Student: The target is N-terminal acetyltransferase C complex subunit MAK31, from Kluyveromyces.

Target sequence: MNNLSSVKLHDLLGQALYVTLSETRSLTGKLIAIDCKANLLLDEVVENNEGHVRRMGLVSVPFAAVSSVKIKKELVSQIQAMKASIHSQYG

Starting nanobody, numbered sequentially along the chain: QVQLAESGGGLVQPGGSLRLSCSASGGTGYFAYMGWYRQAPGKQRELVASILDAGGIITNYADSVKGRFTISRDNVEKRVYLEMNNLKPEDTAVYYCNAKDLTRNYWGQGTQVTVSS

A model of the two together, with the target as the first chain:
Amino acid sequence: MNNLSSVKLHDLLGQALYVTLSETRSLTGKLIAIDCKANLLLDEVVENNEGHVRRMGLVSVPFAAVSSVKIKKELVSQIQAMKASIHSQYG
Amino acid sequence: QVQLAESGGGLVQPGGSLRLSCSASGGTGYFAYMGWYRQAPGKQRELVASILDAGGIITNYADSVKGRFTISRDNVEKRVYLEMNNLKPEDTAVYYCNAKDLTRNYWGQGTQVTVSS
Repeated sequence: MNNLSSVKLHDLLGQALYVTLSETRSLTGKLIAIDCKANLLLDEVVENNEGHVRRMGLVSVPFAAVSSVKIKKELVSQIQAMKASIHSQYG
Repeated sequence: QVQLAESGGGLVQPGGSLRLSCSASGGTGYFAYMGWYRQAPGKQRELVASILDAGGIITNYADSVKGRFTISRDNVEKRVYLEMNNLKPEDTAVYYCNAKDLTRNYWGQGTQVTVSS
């Protein structure tokens, strides 16, 4: 079973994220940067707001406004395996 | 399950100092974001200070507290601190600890800070 506690926010750079902002508003997009004001810069964003779907392109989301970040379970496993391999190569 | 517990609140005179502490217990332990919010009677809860682990550490402060308040964290003990100096009556509020991992958002119960002569 995948353990998200080992996944750090910067491990998600380049990955497709499902980001919830509220019970009725969510975004999907690719995390391309985290800026110096703690904003997530998401590209290829699709917003779902109360069931209404909208393409928004590039969006900056303050992390304080984020309720949750989700990724596919198989991606969690891939990130965990990559981090273990990197430590082994340098350890 | 994660539980947040605040401490360090109290009554202090204007110009005084307090140090708030928030400890997190339970859960699997990584919090990308930790912060302090405050709410005065009849007002909306507002961000006071936050600290984000994004590979480097990013801190943010409300304009009203810059230069007076300092946020810090201890990831080993899963604690976040707020050093509050040169306190003013307008800093009077209930202060809430907030922590976020990637999937959940946690709040403490709050600690009262009262700045009055």

Every structure and outcome here is a computed prediction, not a laboratory measurement.

Student: Trial 1 makes Tyr30Asn and Leu52Tyr in the binder. Tyr30, in CDR1, rests against target Lys8, while Leu52, in CDR2, touches target Leu9, Ala38 and Phe63. Could these substitutions boost affinity?

Tutor: No, they are predicted to reduce it, and no reliable bound arrangement emerges. Asparagine gives up the ring that lay along the lysine, and tyrosine brings bulk and a hydroxyl into a hydrophobic patch. Either could be responsible.

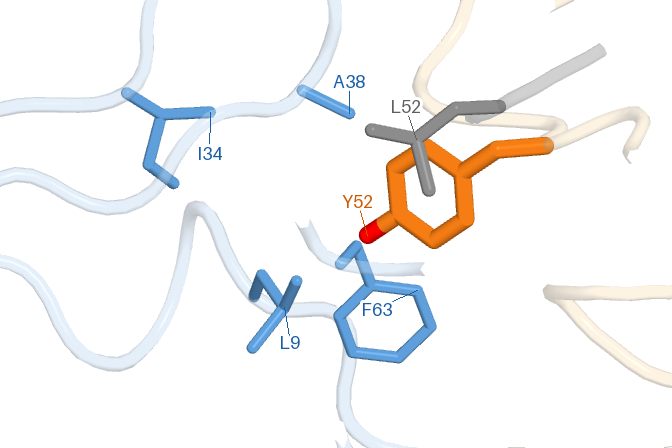
Binder substitution Leu52Tyr beside Leu9, Ile34, Ala38 and Phe63, with the old side chain gray, the new one orange and target residues blue. Dashes in these pictures mark polar contacts in a single prediction; the text follows the consensus of the predictions, so the two can differ.

Student: Trial 2 pairs Ala54Leu with Leu102Val. Ala54 touches target Ile34. Leu102, in CDR3, nestles against target Val7, Leu9 and Leu12, and its backbone hydrogen-bonds to that of target Val69. Does the association become less stable?

Tutor: Yes, it is predicted to, and the binder's placement becomes uncertain. Leucine may be too large beside target Ile34, or valine too short to reach the hydrophobic cluster.

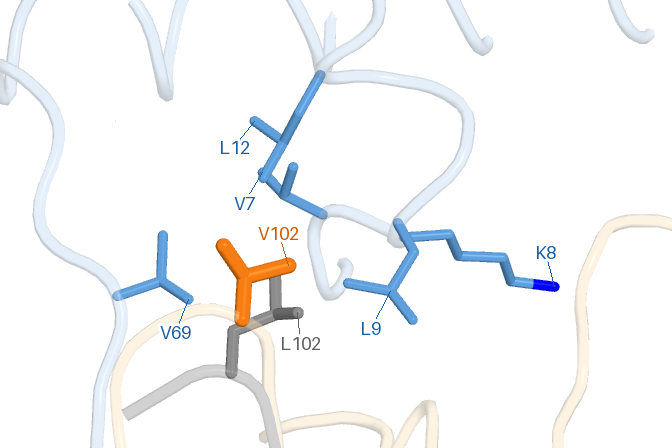
Leu102Val with target Val7, Lys8, Leu9, Leu12 and Val69.

Student: Trial 3 swaps both of those hydrophobically packed leucines, with Leu52Phe and Leu102Ile. Is it true that binding would be unaffected?

Tutor: No, predicted binding drops, with no dependable model of the complex. Both replacements are hydrophobic, so shape may matter: phenylalanine is broad and flat, and isoleucine branches nearer the backbone than leucine.

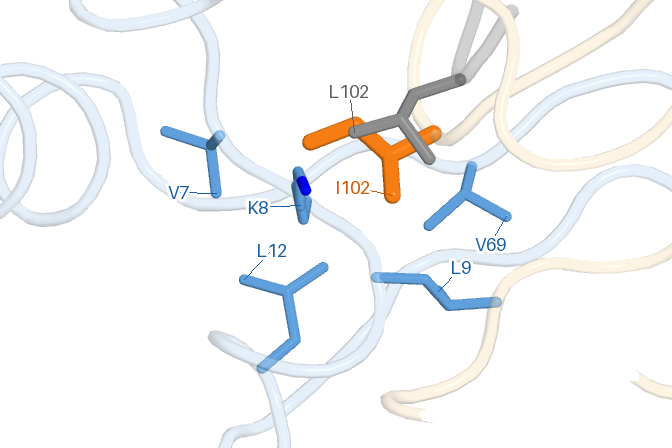
Leu102Ile with target Val7, Lys8, Leu9, Leu12 and Val69.

Student: Trial 4 combines Leu52Met, in the same patch, with Lys100Ser. Lys100, in CDR3, lies against target Phe63 and hydrogen-bonds to the backbone of target Phe63, Ala64 and Val66. Is this worth synthesizing for tighter binding?

Tutor: No, it is expected to bind worse, and its position on the target is unresolved. Serine probably cannot reach the carbonyls that lysine's amino group does, though methionine may share the blame.

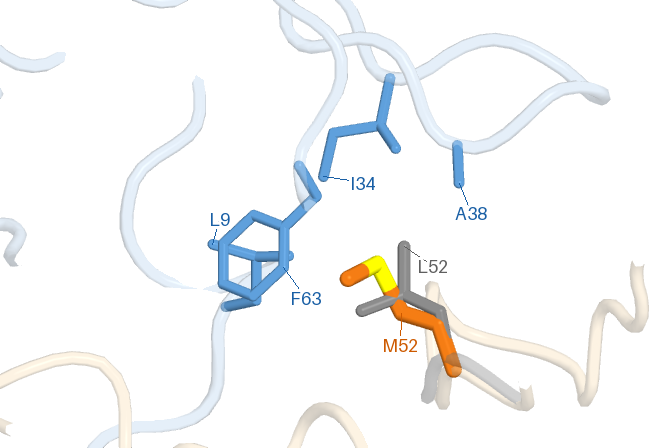
Leu52Met, overlaid on the earlier design's pose, with target Leu9, Ile34, Ala38 and Phe63.

Student: Trial 5 makes Gly29Ser and Tyr33Phe in CDR1. Gly29 has no consistent target contact, and Tyr33 sits against target Phe63 and Ala64. Could this strengthen binding?

Tutor: Yes, binding is predicted to strengthen, and this becomes the working design. Phe33 keeps both partners, while Ser29 makes no lasting contact. Binder Tyr30 gains a hydrogen bond to the backbone of target Leu9, Ala32 meets target Phe63, and Leu102 reaches target Leu4, although Lys100 loses its hydrogen bond to target Phe63. Dropping the hydroxyl may suit this nonpolar surface, or serine may steady the loop.

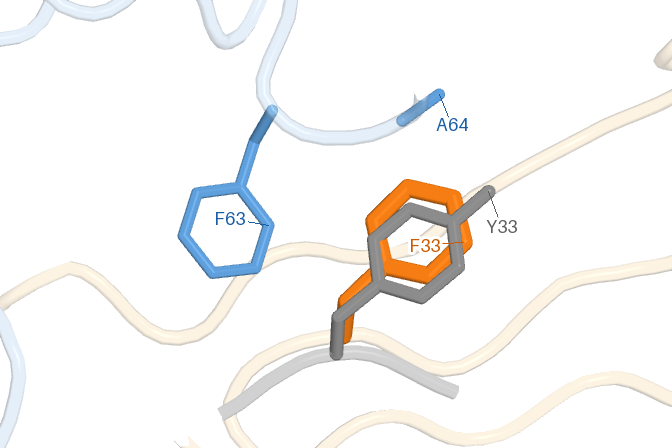
Tyr33Phe with target Phe63 and Ala64.

Student: Trial 6 brings Asp53Glu and Lys100Tyr. Asp53, in CDR2, only grazes target Leu9. Lys100 now touches target Phe63 and Ala64 and hydrogen-bonds to the backbone of target Ala64 and Val66. Does this destabilize the association?

Tutor: Yes, the predicted loss is large, and no trustworthy bound structure remains. Like serine, tyrosine lacks a flexible, positively charged tip to place among backbone carbonyls. That is a plausible cause, but the longer glutamate could also interfere.

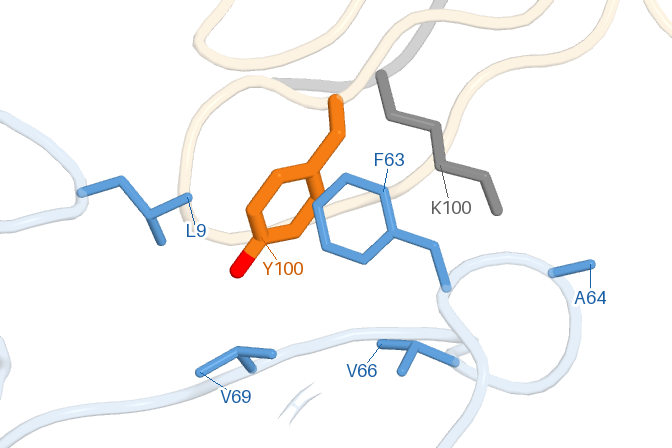
Lys100Tyr with target Leu9, Phe63, Ala64, Val66 and Val69.

Student: Trial 7 makes Ala32Met and Gly55Ser. Ala32 touches target Phe63, and the backbone of Gly55 hydrogen-bonds to target His10. Would binding stay the same?

Tutor: No, it is predicted to fall. Met32 still meets target Phe63, but Ser55 merely brushes target His10, without the hydrogen bond. Binder Tyr30 loses its hold on target Lys8 and Leu9. Leu102 trades target Leu9 for Leu12 and Val69, and Lys100 regains its hydrogen bond to target Phe63. Perhaps methionine shifts the neighboring loops, or the bond to histidine needs glycine's backbone freedom.

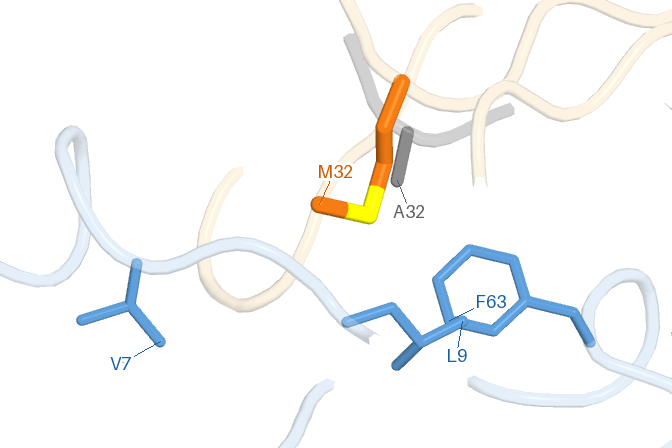
Ala32Met with target Val7, Leu9 and Phe63.

Student: Trial 8 has Phe31Leu and Ala32Phe. Phe31 makes no regular target contact, whereas Ala32 sits against target Phe63. Is this one worth making?

Tutor: No, it is expected to bind far worse, and the prediction cannot place it with confidence. Position 32 may have little spare room, which would fit the methionine result too. Replacing Phe31 could also disturb the shape of CDR1.

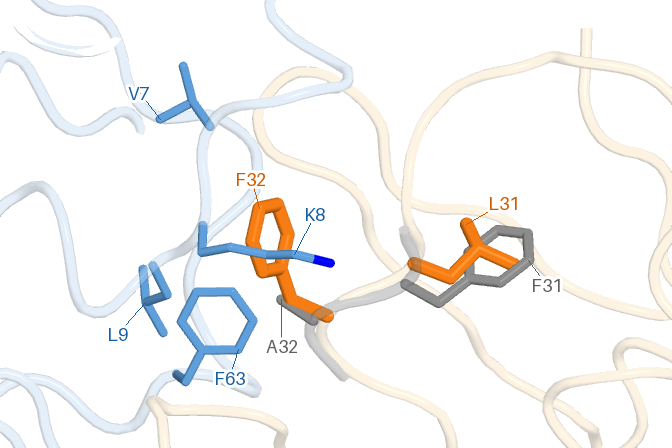
Ala32Phe and Phe31Leu with target Val7, Lys8, Leu9 and Phe63.

Student: Trial 9 makes Thr28Ser in CDR1 and Asp101Ser in CDR3. In the working design, neither residue touches the target consistently. Could affinity rise?

Tutor: Yes, predicted affinity rises, and both substitutions join the working design. Neither serine makes a steady contact, so contacts don't explain the gain. Removing a negative charge between binder Lys100 and Leu102 might help that loop, but this is conjecture.

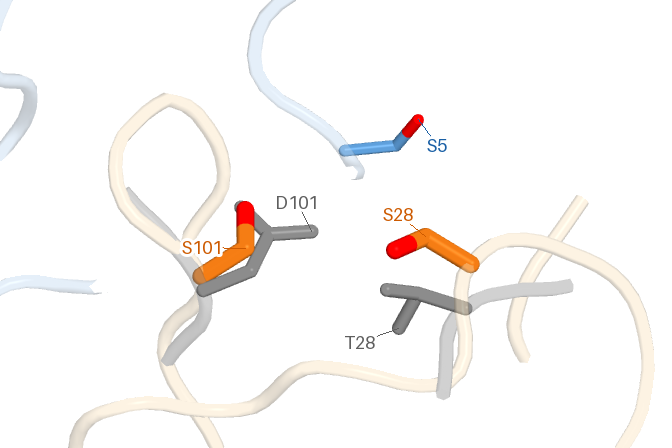
Thr28Ser and Asp101Ser with target Ser5.

Student: Trial 10 combines Tyr30Trp and Phe33Ile. Tyr30 lies along target Lys8 and hydrogen-bonds to the backbone of target Leu9, and Phe33 covers target Phe63 and Ala64. Is the complex less stable?

Tutor: Yes, much less in the prediction, which settles on no convincing arrangement. Tryptophan lacks the hydroxyl that probably makes Tyr30's hydrogen bond, and isoleucine offers no aromatic face to target Phe63. Both losses may count.

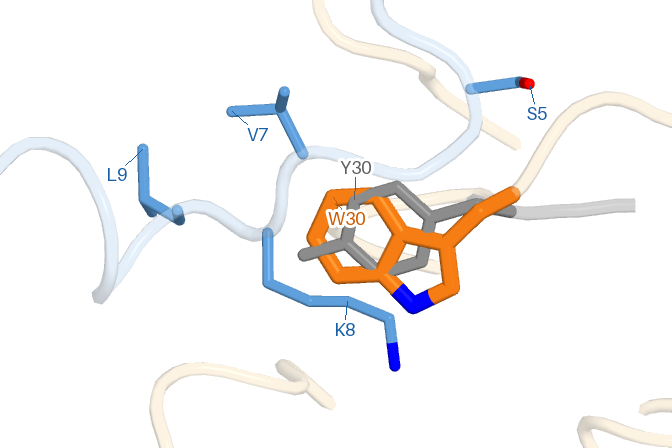
Tyr30Trp with target Ser5, Val7, Lys8 and Leu9.

Student: Trial 11 makes Phe33Tyr, restoring the starting residue beside target Phe63 and Ala64, and Ala54Pro, where alanine touches target Ile34. Is binding left unchanged?

Tutor: No, predicted binding falls sharply, and the docking becomes unreliable. The starting design accommodates Tyr33, which makes proline the stronger suspect, though its effect isn't isolated. It may distort the backbone just before binder Gly55 and its hydrogen bond to target His10.

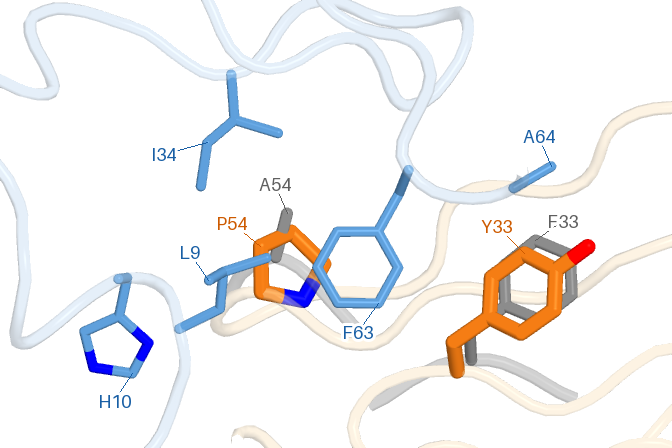
Ala54Pro and Phe33Tyr with target Leu9, His10, Ile34, Phe63 and Ala64.

Student: Trial 12 puts Asp53Glu with Leu102Val. Asp53 now skims target Lys8, Leu9 and His10. Leu102 touches target Val7, Leu9 and Leu12 and pairs backbones with target Val69. Would this be worth synthesizing?

Tutor: No, it is expected to bind much worse, with no well-defined complex. Each substitution has now fared poorly with two different partners, so both are suspect. Valine may underfill the hydrophobic cluster, and glutamate may fit CDR2 badly.

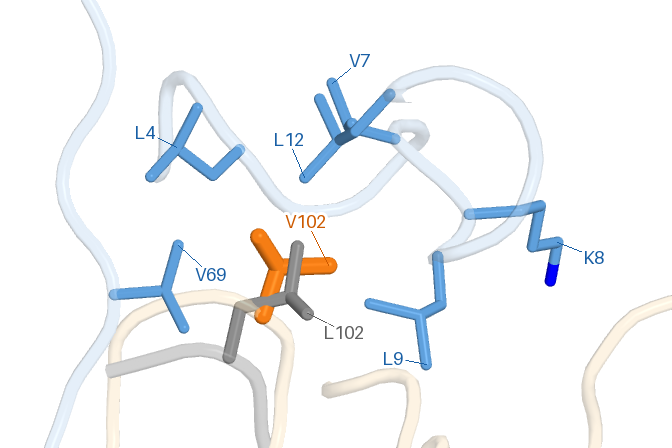
Leu102Val with target Leu4, Val7, Lys8, Leu9, Leu12 and Val69.

Student: Trial 13 makes Tyr30Trp and Ile58Tyr. Tyr30 holds target Lys8 and the backbone of target Leu9, while Ile58, in CDR2, rests on target Cys36 and Ala38. Could these larger side chains boost binding?

Tutor: No, they are predicted to weaken it greatly. Trp30 touches target Lys8 and Leu9 but makes no hydrogen bond. Tyr58 keeps only target Cys36, and binder Leu52 loses target Leu9 and Phe63. The added bulk may prop the surfaces apart.

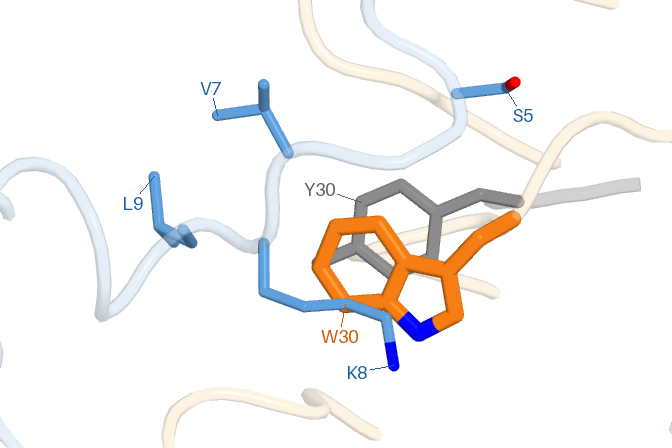
Tyr30Trp with target Ser5, Val7, Lys8 and Leu9.

Student: Trial 14 joins Gly55Ser and Leu102His. Gly55 hydrogen-bonds to target His10, and Leu102 occupies the hydrophobic cluster while pairing with target Val69. Does the association lose stability?

Tutor: Yes, a great deal in the prediction, and the binder docks differently. Ser55 has no steady partner, while His102 touches target Glu23 and makes a backbone hydrogen bond with target Ser67. A polar ring probably suits the original cluster poorly, and position 55 again loses its hydrogen bond.

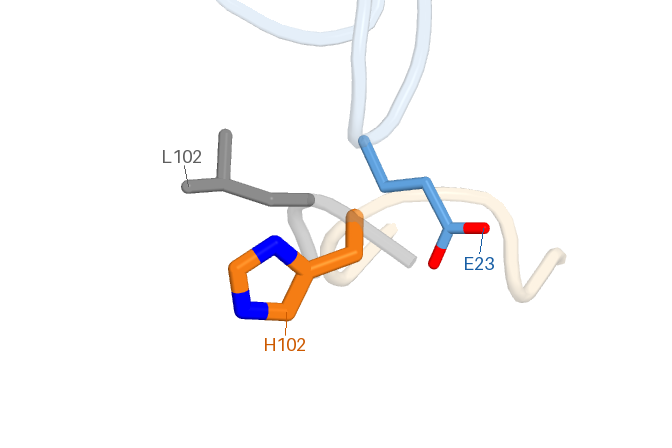
Leu102His with target Glu23, the old binder overlaid on the new pose.

Student: Trial 15 makes Ile57Pro in CDR2 and Asn105Ser in CDR3. Neither original residue has a persistent target contact. Is it true that binding would be unaffected?

Tutor: No, it is predicted to rise, and the working design takes on both substitutions. The new residues have no steady target partners either, leaving the gain unexplained by contacts. Proline might stiffen CDR2 in a useful shape, but serine could equally contribute.

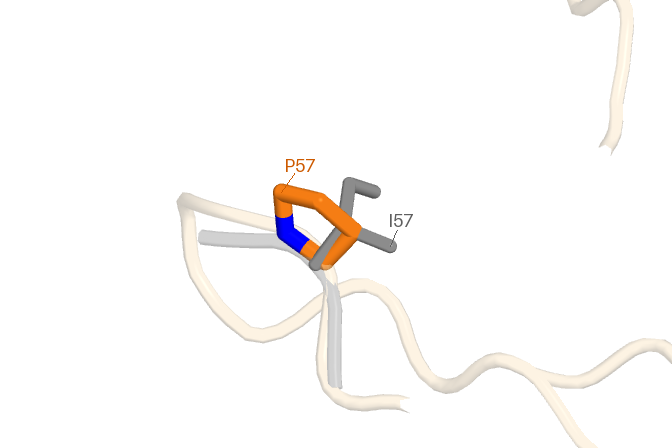
Ile57Pro, with no target residue near enough to be drawn.

Student: Trial 16 has Tyr30Met and Ala32Val. Tyr30 still engages target Lys8 and Leu9, and Ala32 touches target Phe63. Is this variant worth making for a tighter grip?

Tutor: No, its predicted binding is weaker. Met30 keeps target Lys8 but loses the hydrogen bond to target Leu9, and Val32 stays on target Phe63. Binder Lys100 gains a hydrogen bond to target Phe63, while Leu102 loses target Leu9. The missing hydroxyl or crowding at position 32 could account for the decline.

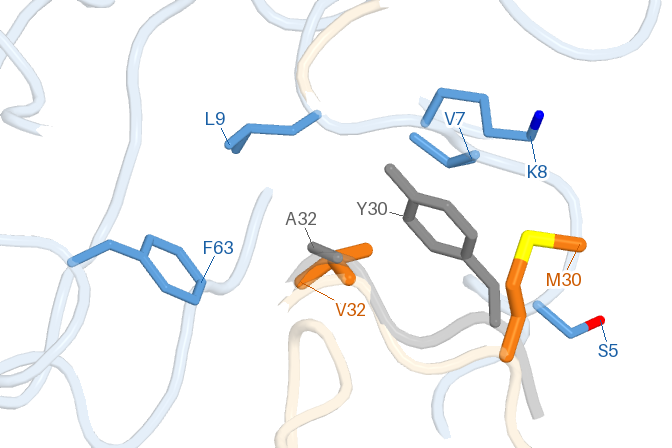
Tyr30Met and Ala32Val with target Ser5, Val7, Lys8, Leu9 and Phe63.

Student: Trial 17 makes Leu52Trp and Asp53Val. Leu52 sits among target Leu9, Ala38 and Phe63, and Asp53 lightly contacts target Lys8, Leu9 and His10. Could this increase affinity?

Tutor: No, predicted affinity drops steeply, and no credible binding mode appears. Tryptophan may overfill a space that seems to suit leucine's shape, and valine removes a polar group that could support the loop.

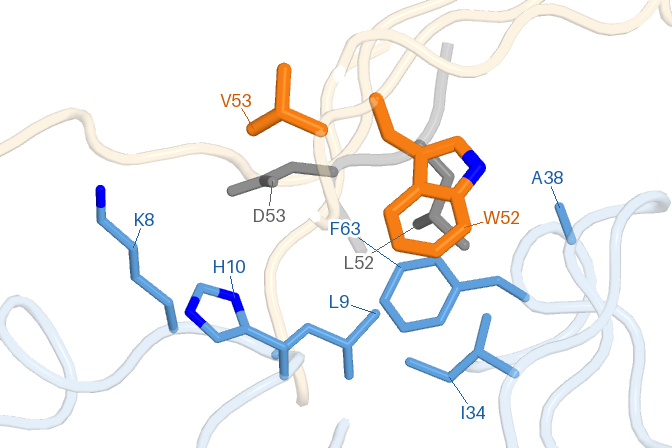
Leu52Trp and Asp53Val, overlaid on the earlier design's pose, with target Lys8, Leu9, His10, Ile34, Ala38 and Phe63.

Student: Which design comes out best overall?

Tutor: The one from trial 15, carrying Thr28Ser, Gly29Ser, Tyr33Phe, Ile57Pro, Asp101Ser and Asn105Ser. It is predicted to bind far better than the start, with a confidently modelled interface.

Final sequence: QVQLAESGGGLVQPGGSLRLSCSASGGSSYFAFMGWYRQAPGKQRELVASILDAGGPITNYADSVKGRFTISRDNVEKRVYLEMNNLKPEDTAVYYCNAKSLTRSYWGQGTQVTVSS

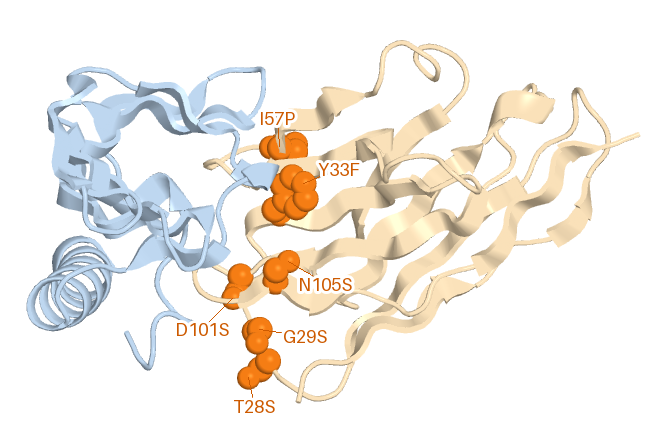
The whole final complex, with the target pale blue, the binder pale orange and side chains that differ from the start as orange spheres.

Student: What does this target want from a binder?

Tutor: The predictions favor closely fitted hydrophobic side chains. Binder Leu52 meets target Leu9, Ala38 and Phe63, and Leu102 meets target Leu4, Val7 and Leu9. Binder Phe33 and the small Ala32 rest on target Phe63, Ala54 on target Ile34, and Ile58 on target Cys36 and Ala38. Framework Asn60 also touches target Lys37.

They also favor hydrogen bonds involving backbone atoms: binder Tyr30 to target Leu9, Gly55 to target His10, Lys100 to target Ala64 and Val66, and Leu102 to target Val69.

They argue against enlarging binder positions 32, 54 and 58, or replacing Tyr30, Leu52, Asp53, Gly55, Lys100 or Leu102, even with similar residues. Because substitutions come in pairs, each individual preference is an inference. Apart from Tyr33Phe, the retained changes lie at loop positions without steady target contacts, so the predictions favor preserving the contact residues and refining the loops around them.